# An antibody Fv against a DUF2185 domain

The site on this DUF2185 domain-containing protein, from the PVC group of bacteria, poses a problem of mixed chemistry. Hydrophobic strand residues lie beside polar loops and charged helical side chains, so a binder must cover greasy surface while satisfying the polar groups around it. All structures and outcomes here were predicted by a model, and none was tested experimentally.

Target: MAIAPLKPDLPNPWPFDQPPNCAVFTTVHVMRQGKAITHIFHDEDDHGWQFHYPGAKTTSDLMIVALKEIYFHDPTVIEVADLLPGWKAVRSNVGAPWKREKNEPDSPQSTLSQS

Starting Fv: VH: EVQLQQSGPELVQPGASVKISCKTSGYTFTDNYIHWVKQSHGKSLEWIGGISRDYDLTSYKQSFKDKATLTVDKSSSTAYMELNSLTSEDSAVYYCATFPSAYWGQGTLVTVSA VL: DILLTQSPAILSVSPGERVSFSCRASQSVYKKLHWFQQRINGSPRLLIEYATNLVSGIPSRFSGSGSGTDFTLTINSVESEDIADYYCQQFYILSATFGSGTKLEIK

A model of the two together, with the target as the first chain:
């Protein structure tokens, strides 16, 4: 009875530097409240990934999902799968161009990832 | 405080099924996954599988794919694991735990005896 | 799958001694590793999260170190209540795995 939906198909080759079942951070805003993924972080210390909508301020806003679940949620994230560790990518909405910039240590997301 | 309360011990016959509950309280929906772990007497902890509370997505260790079924009832904040076709090899304590914050239930003893 | 190899299987020490528990991963899990204590008839208890972070309420004699593939749990001065099994668990991938455990005995 358990459904294991590999739908849609995963890209082949897989474009991220972490495997599809790697644990990544996202937010309740994205996964439960329909907000677009507009801020992507690729952490320097553990090569981890975070997928956010602005407004995540506390650990109660964070969720852990498999990286493939992010792709299922919003396939356009693969546009920045080559983002370097220590960098972030920001856009105003889905369909807008990504702006890549170096992630600074005092970011609220950096603080939350340590909890 | 986050608390996970599991259903009570089960004594069952071979070939039967059992459904163990794990009710969570004391936190919001921030912990997305509930994991299930088996521990046979005197043996190490063995991951069975996990379920995403928000997406009803499951993952199972290969050896448990035909043995265990994980479900969740969001309205009651309760996760369930059903074990089917029980044999003496299934006698163990079964735990639920949140992920990644690692709060554990008290365990549910399942004893399968003729 | 990511295998966690714990060694030794049994540590037997005197009260007050310093002990170290080893956990080695078959591939890098960075710092996504927890250490648990399980006393007889008890549920696992989180001691160290993210390889090095002491959990609130855990005695300061416990510490964790390491990253990547090699991890160590240390009890600076063992007390009799530390008699337990100790497990490492990786959470780098969602198919979480545990080491086989190390039993701590007090002479």
């Amino acid at each position: 009875m358990a459904i294991a939906p590999l739908k849609p198909d995963l890209p082949n080759p897989w474009p991220f530097d972490q495997p599809p079942n790697c644990a990544v951070f996202t937010t309740v805003h994205v996964m439960r409240q329909g907000k677009a993924i507009t801020h992507i972080f690729h952490d320097e210390d553990d090569h981890g990934w975070q997928f956010h909508y602005p407004g995540a301020k506390t650990t109660s806003d964070l969720m852990i999902v498999a990286l493939k679940e992010i792709y299922f949620h919003d396939p356009t994230v693969i546009e920045v799968a080559d983002l370097l560790p220590g960098w972030k990518a920001v856009r105003s909405n889905v369909g807008a161009p990504w702006k890549r910039e170096k992630n600074e240590p005092d970011s609220p997301q950096s603080t939350l990832s340590q909890s | 405080e986050v608390q996970l309360q599991q259903s009570g011990p089960e004594l069952v016959q071979p070939g039967a099924s059992v459904k163990i509950s794990c009710k969570t309280s004391g936190y919001t929906f921030t912990d997305n996954y509930i994991h299930w772990v088996k521990q046979s007497h005197g043996k190490s902890l063995e991951w069975i599988g996990g379920i995403s509370r928000d997406y009803d997505l499951t993952s199972y260790k290969q050896s448990f794919k035909d043995k265990a079924t994980l479900t969740v009832d969001k309205s009651s904040s309760t996760a369930y694991m059903e074990l089917n076709s029980l044999t003496s090899e299934d006698s163990a304590v079964y735990y639920c735990a949140t992920f990644p914050s690692a709060y554990w239930g008290q365990g549910t003893l399942v004893t399968v005896s003729a | 799958d990511i295998l966690l190899t714990q060694s030794p299987a049994i540590l037997s020490v005197s009260p007050g001694e310093r002990v170290s528990f080893s956990c080695r991963a078959s591939q890098s899990v960075y710092k996504k590793l927890h250490w648990f204590q399980q006393r007889i008839n008890g549920s696992p208890r989180l001691l160290i999260e993210y390889a090095t972070n002491l959990v609130s309420g855990i005695p300061s004699r416990f510490s964790g170190s390491g990253s990547g593939t090699d991890f160590t749990l240390t009890i600076n001065s063992v007390e009799s209540e530390d008699i337990a099994d100790y497990y490492c668990q990786q959470f780098y991938i969602l198919s979480a795995t545990f080491g086989s455990g190390t039993k701590l005995e007090i002479k």

Numbering is sequential along each chain. Antibody residues are marked heavy or light, and unmarked residues are the target's. Each mutant was made from, and compared with, the best design so far, called the template.

## CDR-H2 and CDR-L3

The first mutant was heavy L57->I / light Y92->D, and computed binding fell sharply. The model could not place it reliably. Heavy L57 had rested against E69, while light Y92 had hydrogen-bonded to Q18, contacted C22 and paired backbones with A23. Aspartate may have been too short to replace that ring, though either edit could be responsible.

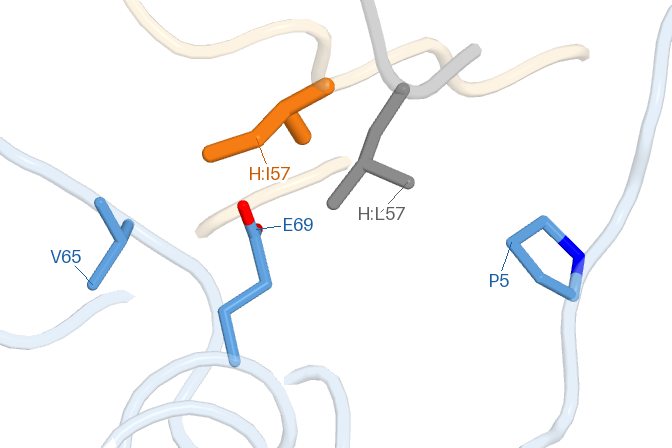
Heavy L57->I overlaid on the template's pose near P5, V65 and E69, with the old side chain gray, the new orange and the target blue. Here and below, any dashes link polar atoms that lie close in one sampled model; some don't hold up in repeat predictions, and the text doesn't count them.

With heavy D54->V / heavy Y55->I, computed binding went up. Heavy D54 had formed a salt bridge with R32, and heavy Y55 a hydrogen bond to the M31 backbone. In a shifted pose, the valine lay against R32 and M63, and the isoleucine against M31, M63 and V65. Heavy Y33 lost V65 and E69, but heavy F99 reached A23 and light K32 gained a salt bridge to D46. Aliphatic side chains apparently suited this methionine-rich patch. The mutant became the template.

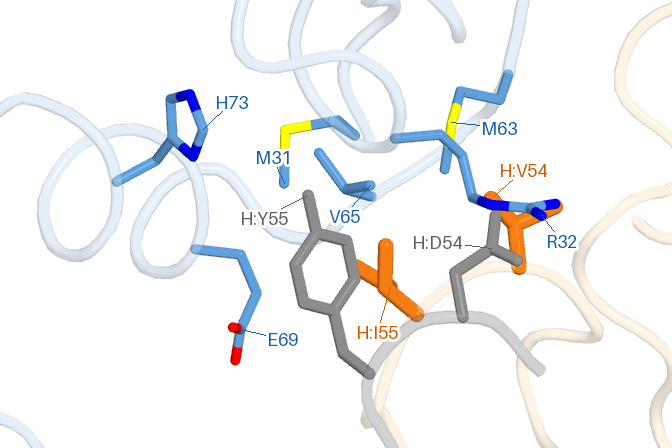
Heavy D54->V / heavy Y55->I with M31, R32, M63 and V65.

Light F91->I / light Y92->H also raised computed binding and was carried forward. Light 91 only grazed A23 before and after. The histidine gave up the tyrosine's packing against Q18, P19 and C22 but kept the hydrogen bonds to Q18 and A23, and light Y30 gained its own bond to Q18. The smaller ring may have made room for it.

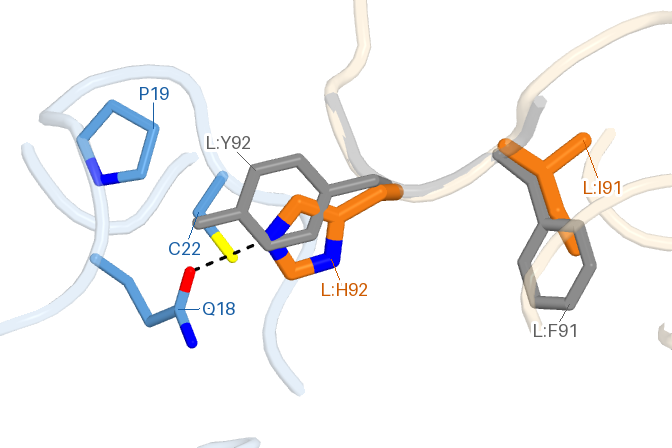
Light F91->I / light Y92->H beside Q18, P19 and C22.

## Light Y30 and the loop around D46

Computed binding dropped steeply for heavy F99->P / light Y30->L, which had no dependable docked structure. Heavy F99 had covered A23 and I64. Light Y30 had hydrogen-bonded to Q18 and H47 while lying against D46 and H47. Leucine lacks the hydroxyl, and proline could both uncover the strands and distort CDR-H3.

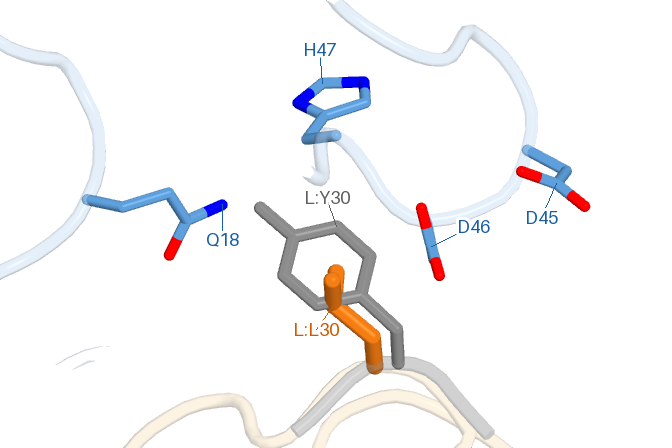
Light Y30->L overlaid on the template's pose near Q18, D46 and H47.

Heavy V54->W / light Y30->R likewise sent computed binding far down. The arginine kept D46 and H47 but lost Q18, and the tryptophan kept M63 but lost R32. Heavy F29 also left V28. Positive charge beside D46 was seemingly not enough to offset these losses.

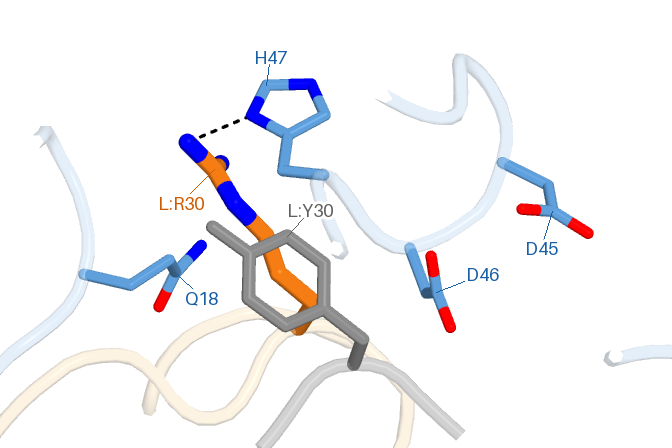
Light Y30->R among Q18, D45, D46 and H47.

For heavy L57->G / light Y30->I, computed binding went down. Glycine gave up the leucine's contacts with V65 and E69. The isoleucine still leaned on D46 and H47 but made no hydrogen bonds, and the light K32 salt bridge disappeared. Heavy N32 and heavy Y33 gained packing against I64, apparently too little to compensate.

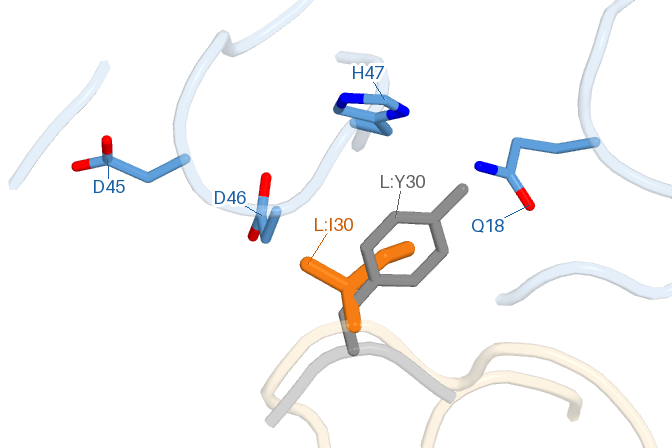
Light Y30->I among Q18, D45, D46 and H47.

## Around N21 and V65

Light I91->L / light S95->D left computed binding about level, so the template stayed. Light 91 remained marginal to A23. The aspartate hydrogen-bonded to N21, which the serine had only brushed, but an exposed bond may gain little over one to water.

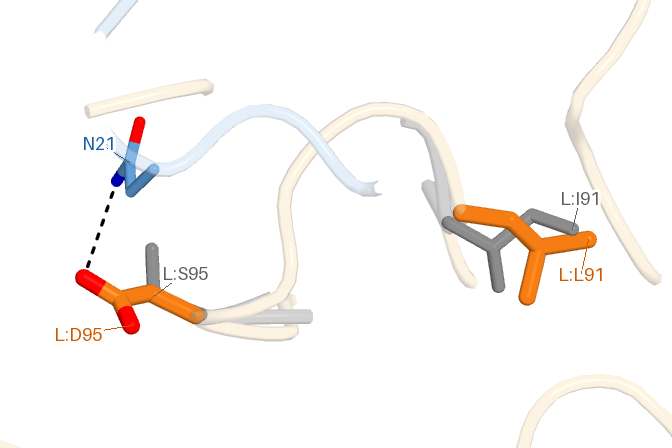
Light I91->L / light S95->D near N21.

A large fall in computed binding followed heavy I55->L / light L94->K. The lysine kept the backbone bond to N21 and the contacts with A23 and A66, adding V65 and a salt bridge to E69. However, the pose shifted, heavy 55 and heavy L57 both lost V65, and heavy N32 lost its hydrogen bond to the I64 backbone. The new ion pair may have cost the heavy chain its fit.

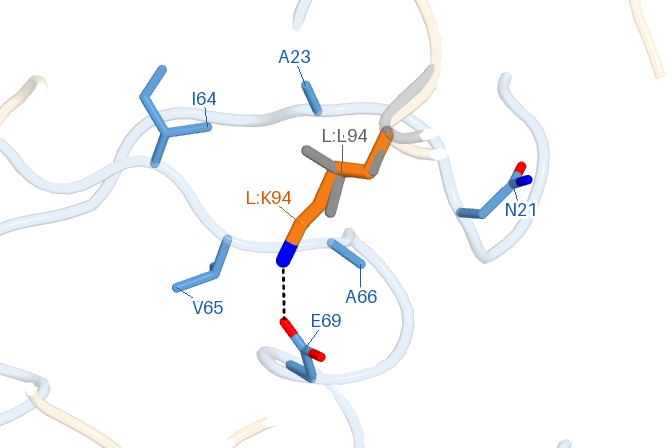
Light L94->K with N21, A23, V65, A66 and E69.

Heavy I55->A / heavy L57->I lowered computed binding. Alanine scarcely reached M31, where isoleucine had spanned M31, M63 and V65. Heavy 57 kept E69 but lost V65, which light L94 picked up. Thinner hydrophobic cover is the likely explanation.

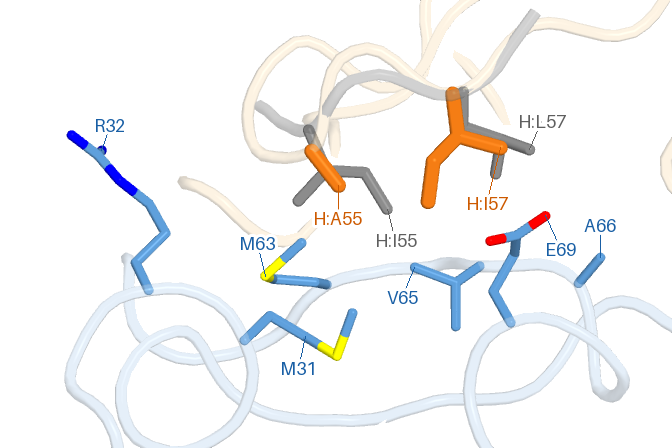
Heavy I55->A / heavy L57->I facing M31, M63, V65 and E69.

## The light chain's CDR-L1 and CDR-L3

Heavy V54->D / light Y30->N brought computed binding down heavily. In a shifted pose, the restored aspartate touched M63 without recovering its original salt bridge to R32. The asparagine held only D46, probably being too short for Q18 and H47, and light K32 again lost its salt bridge.

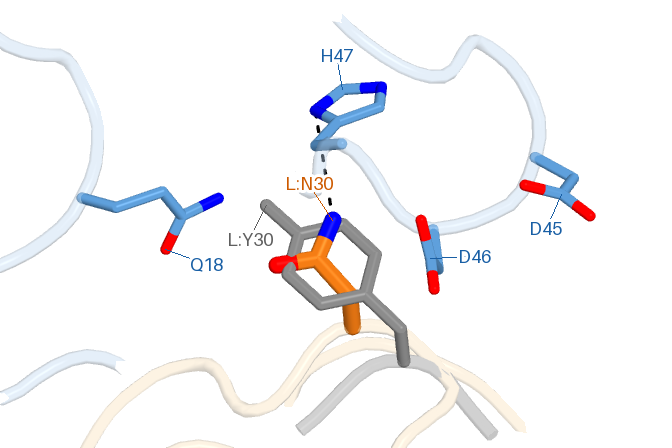
Light Y30->N near Q18, D46 and H47.

With light K32->H / light L94->R, computed binding was far lower, and the Fv docked differently. The histidine sat loosely by E69 instead of pairing with D46. The arginine abandoned N21, A23 and A66 for I64 and the backbones of T59 and L62. Removing two light-chain anchors together plausibly released the original pose.

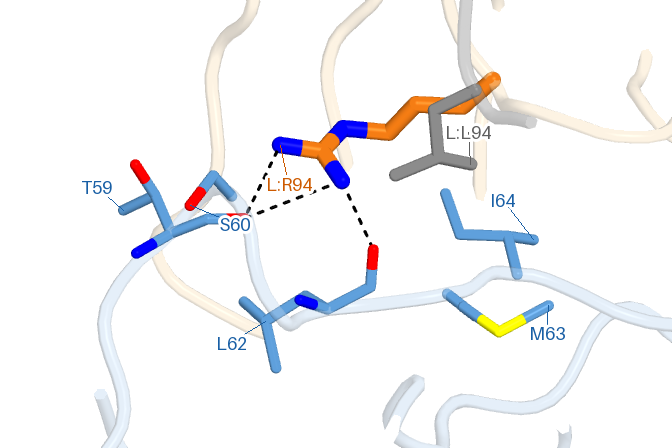
Light L94->R near T59, L62 and I64, with the template overlaid on the new pose.

Light I93->W / light L94->Y caused another deep drop in computed binding, leaving the pose uncertain. Light I93 had fitted against N21 and C22, and light L94 against A23 and A66. Two large rings may have crowded a loop whose backbone must approach N21 closely.

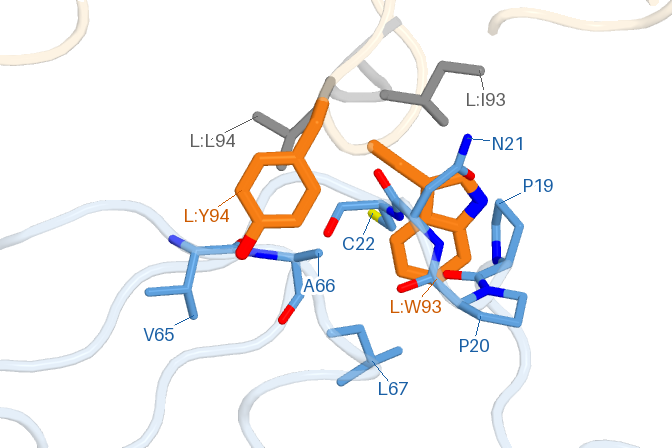
Light I93->W / light L94->Y overlaid on the template's pose near N21, C22 and A66.

## CDR-H1 and the stretch from T59 to I64

Computed binding went far down with heavy F29->R / light Y30->T. The arginine kept S60 but lost V28. The threonine bonded to the D46 backbone instead of Q18 and H47, and the light K32 salt bridge broke. This echoed other light Y30 replacements, though the arginine may have contributed.

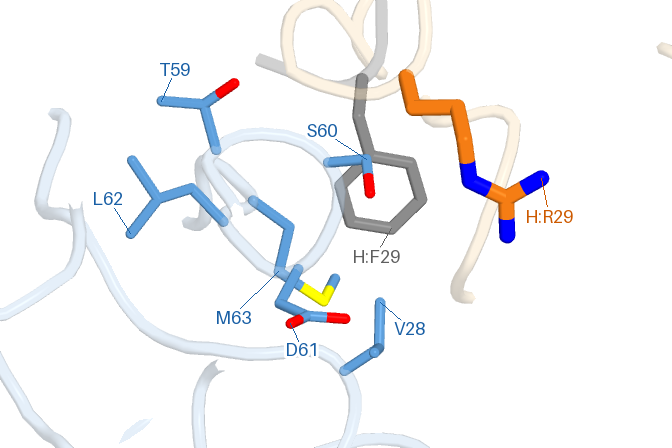
Heavy F29->R near V28, T59 and S60.

Heavy Y33->W / heavy F99->Y raised computed binding and became the template. Heavy Y33 had made no consistent contact, whereas the tryptophan lay against I64 and hydrogen-bonded to its backbone. Heavy Y99 covered A23 and I64 as the phenylalanine had, while heavy I55 lost V65. The indole, offering both a broad face and a donor, looks the likelier source of the gain, but it was not tried alone.

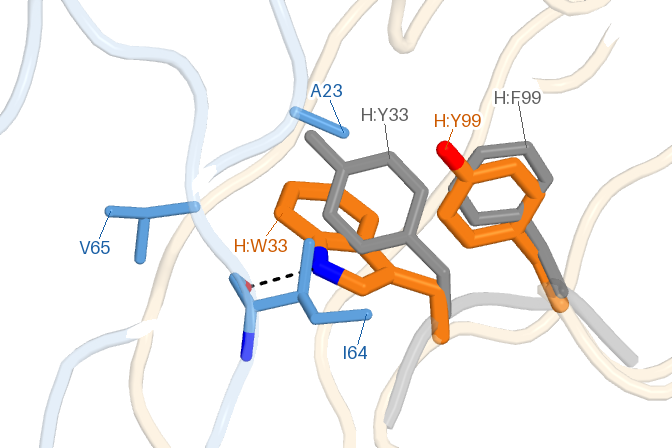
Heavy Y33->W / heavy F99->Y with A23, I64 and V65.

After heavy F29->T / light I91->L, computed binding was essentially unchanged, and neither edit was kept. Heavy F29 had no stable contact in this template, while the threonine touched S60 and bonded to the backbones of T59, S60 and L62. Light 91 still just skimmed A23. The contacts do not explain why the extra bonds brought no gain.

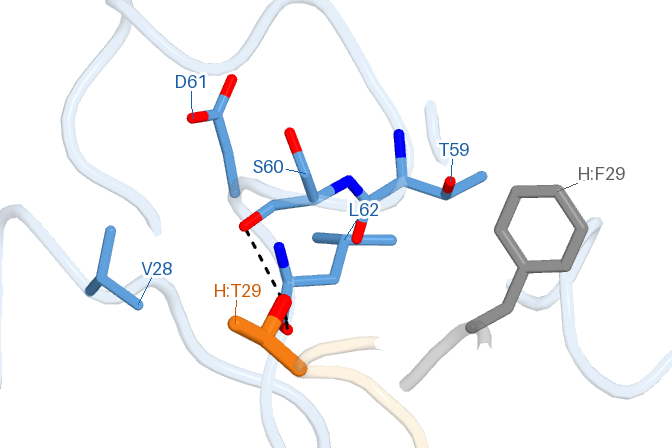
Heavy F29->T near T59, S60 and L62, with the template overlaid on the new pose.

Heavy F29->L / heavy L57->Y reduced computed binding. The leucine found V28 and D61, and the tyrosine kept E69 while trading V65 for A66 and K68. Heavy I55 lost M63, and heavy K74 came near the like-charged R32. Those costs may have outweighed the new peripheral contacts.

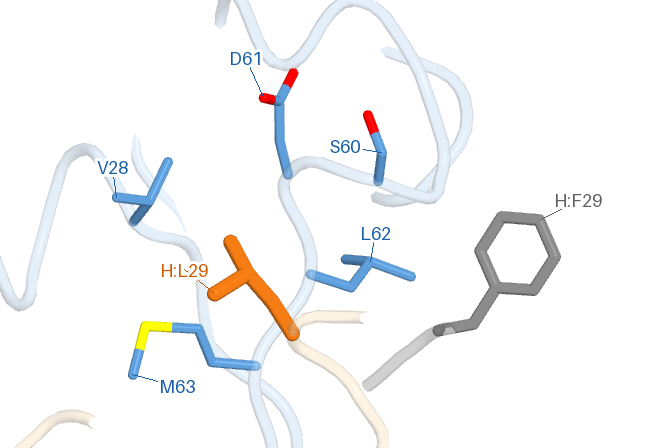
Heavy F29->L near V28, S60 and D61, with the template overlaid on the new pose.

## What this target wants

The best design carried heavy Y33->W / heavy D54->V / heavy Y55->I / heavy F99->Y / light F91->I / light Y92->H. Its computed binding was far above the start's, with a confidently predicted interface.

Final Fv: VH: EVQLQQSGPELVQPGASVKISCKTSGYTFTDNWIHWVKQSHGKSLEWIGGISRVIDLTSYKQSFKDKATLTVDKSSSTAYMELNSLTSEDSAVYYCATYPSAYWGQGTLVTVSA VL: DILLTQSPAILSVSPGERVSFSCRASQSVYKKLHWFQQRINGSPRLLIEYATNLVSGIPSRFSGSGSGTDFTLTINSVESEDIADYYCQQIHILSATFGSGTKLEIK

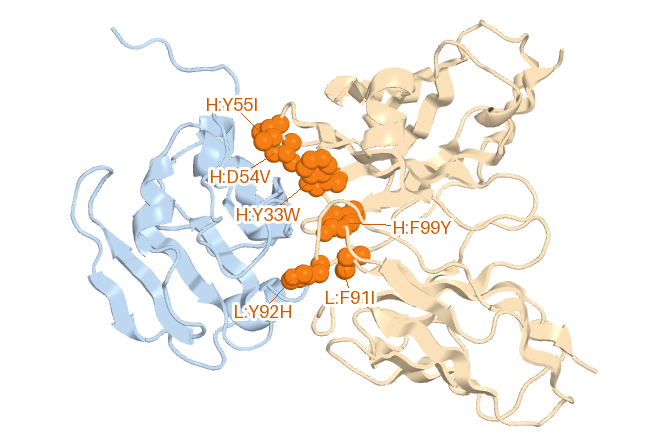
The final complex, with the target pale blue, the Fv pale orange and the changed side chains as orange spheres.

Because edits came in pairs, preferences at single positions remain inferences. On the heavy chain, the predictions favored valine at 54, isoleucine at 55 and leucine at 57, covering M31, R32, M63 and V65. They also favored aromatics at heavy 33 and 99 around I64, whose backbone bonded to heavy N32 and heavy W33.

On the light chain, they favored tyrosine at 30 for Q18 and H47, lysine at 32 for D46, and histidine at 92 for Q18. Aliphatic residues at light 93 and 94 suited a loop held by backbone bonds to N21 and A23. Light 91 seemed to tolerate leucine as well as isoleucine.

The predictions argued against replacing light Y30 or heavy L57, shrinking heavy I55, and putting charge or a bulky ring at light 94. Extra polar bonds at the rim brought no predicted gain in themselves.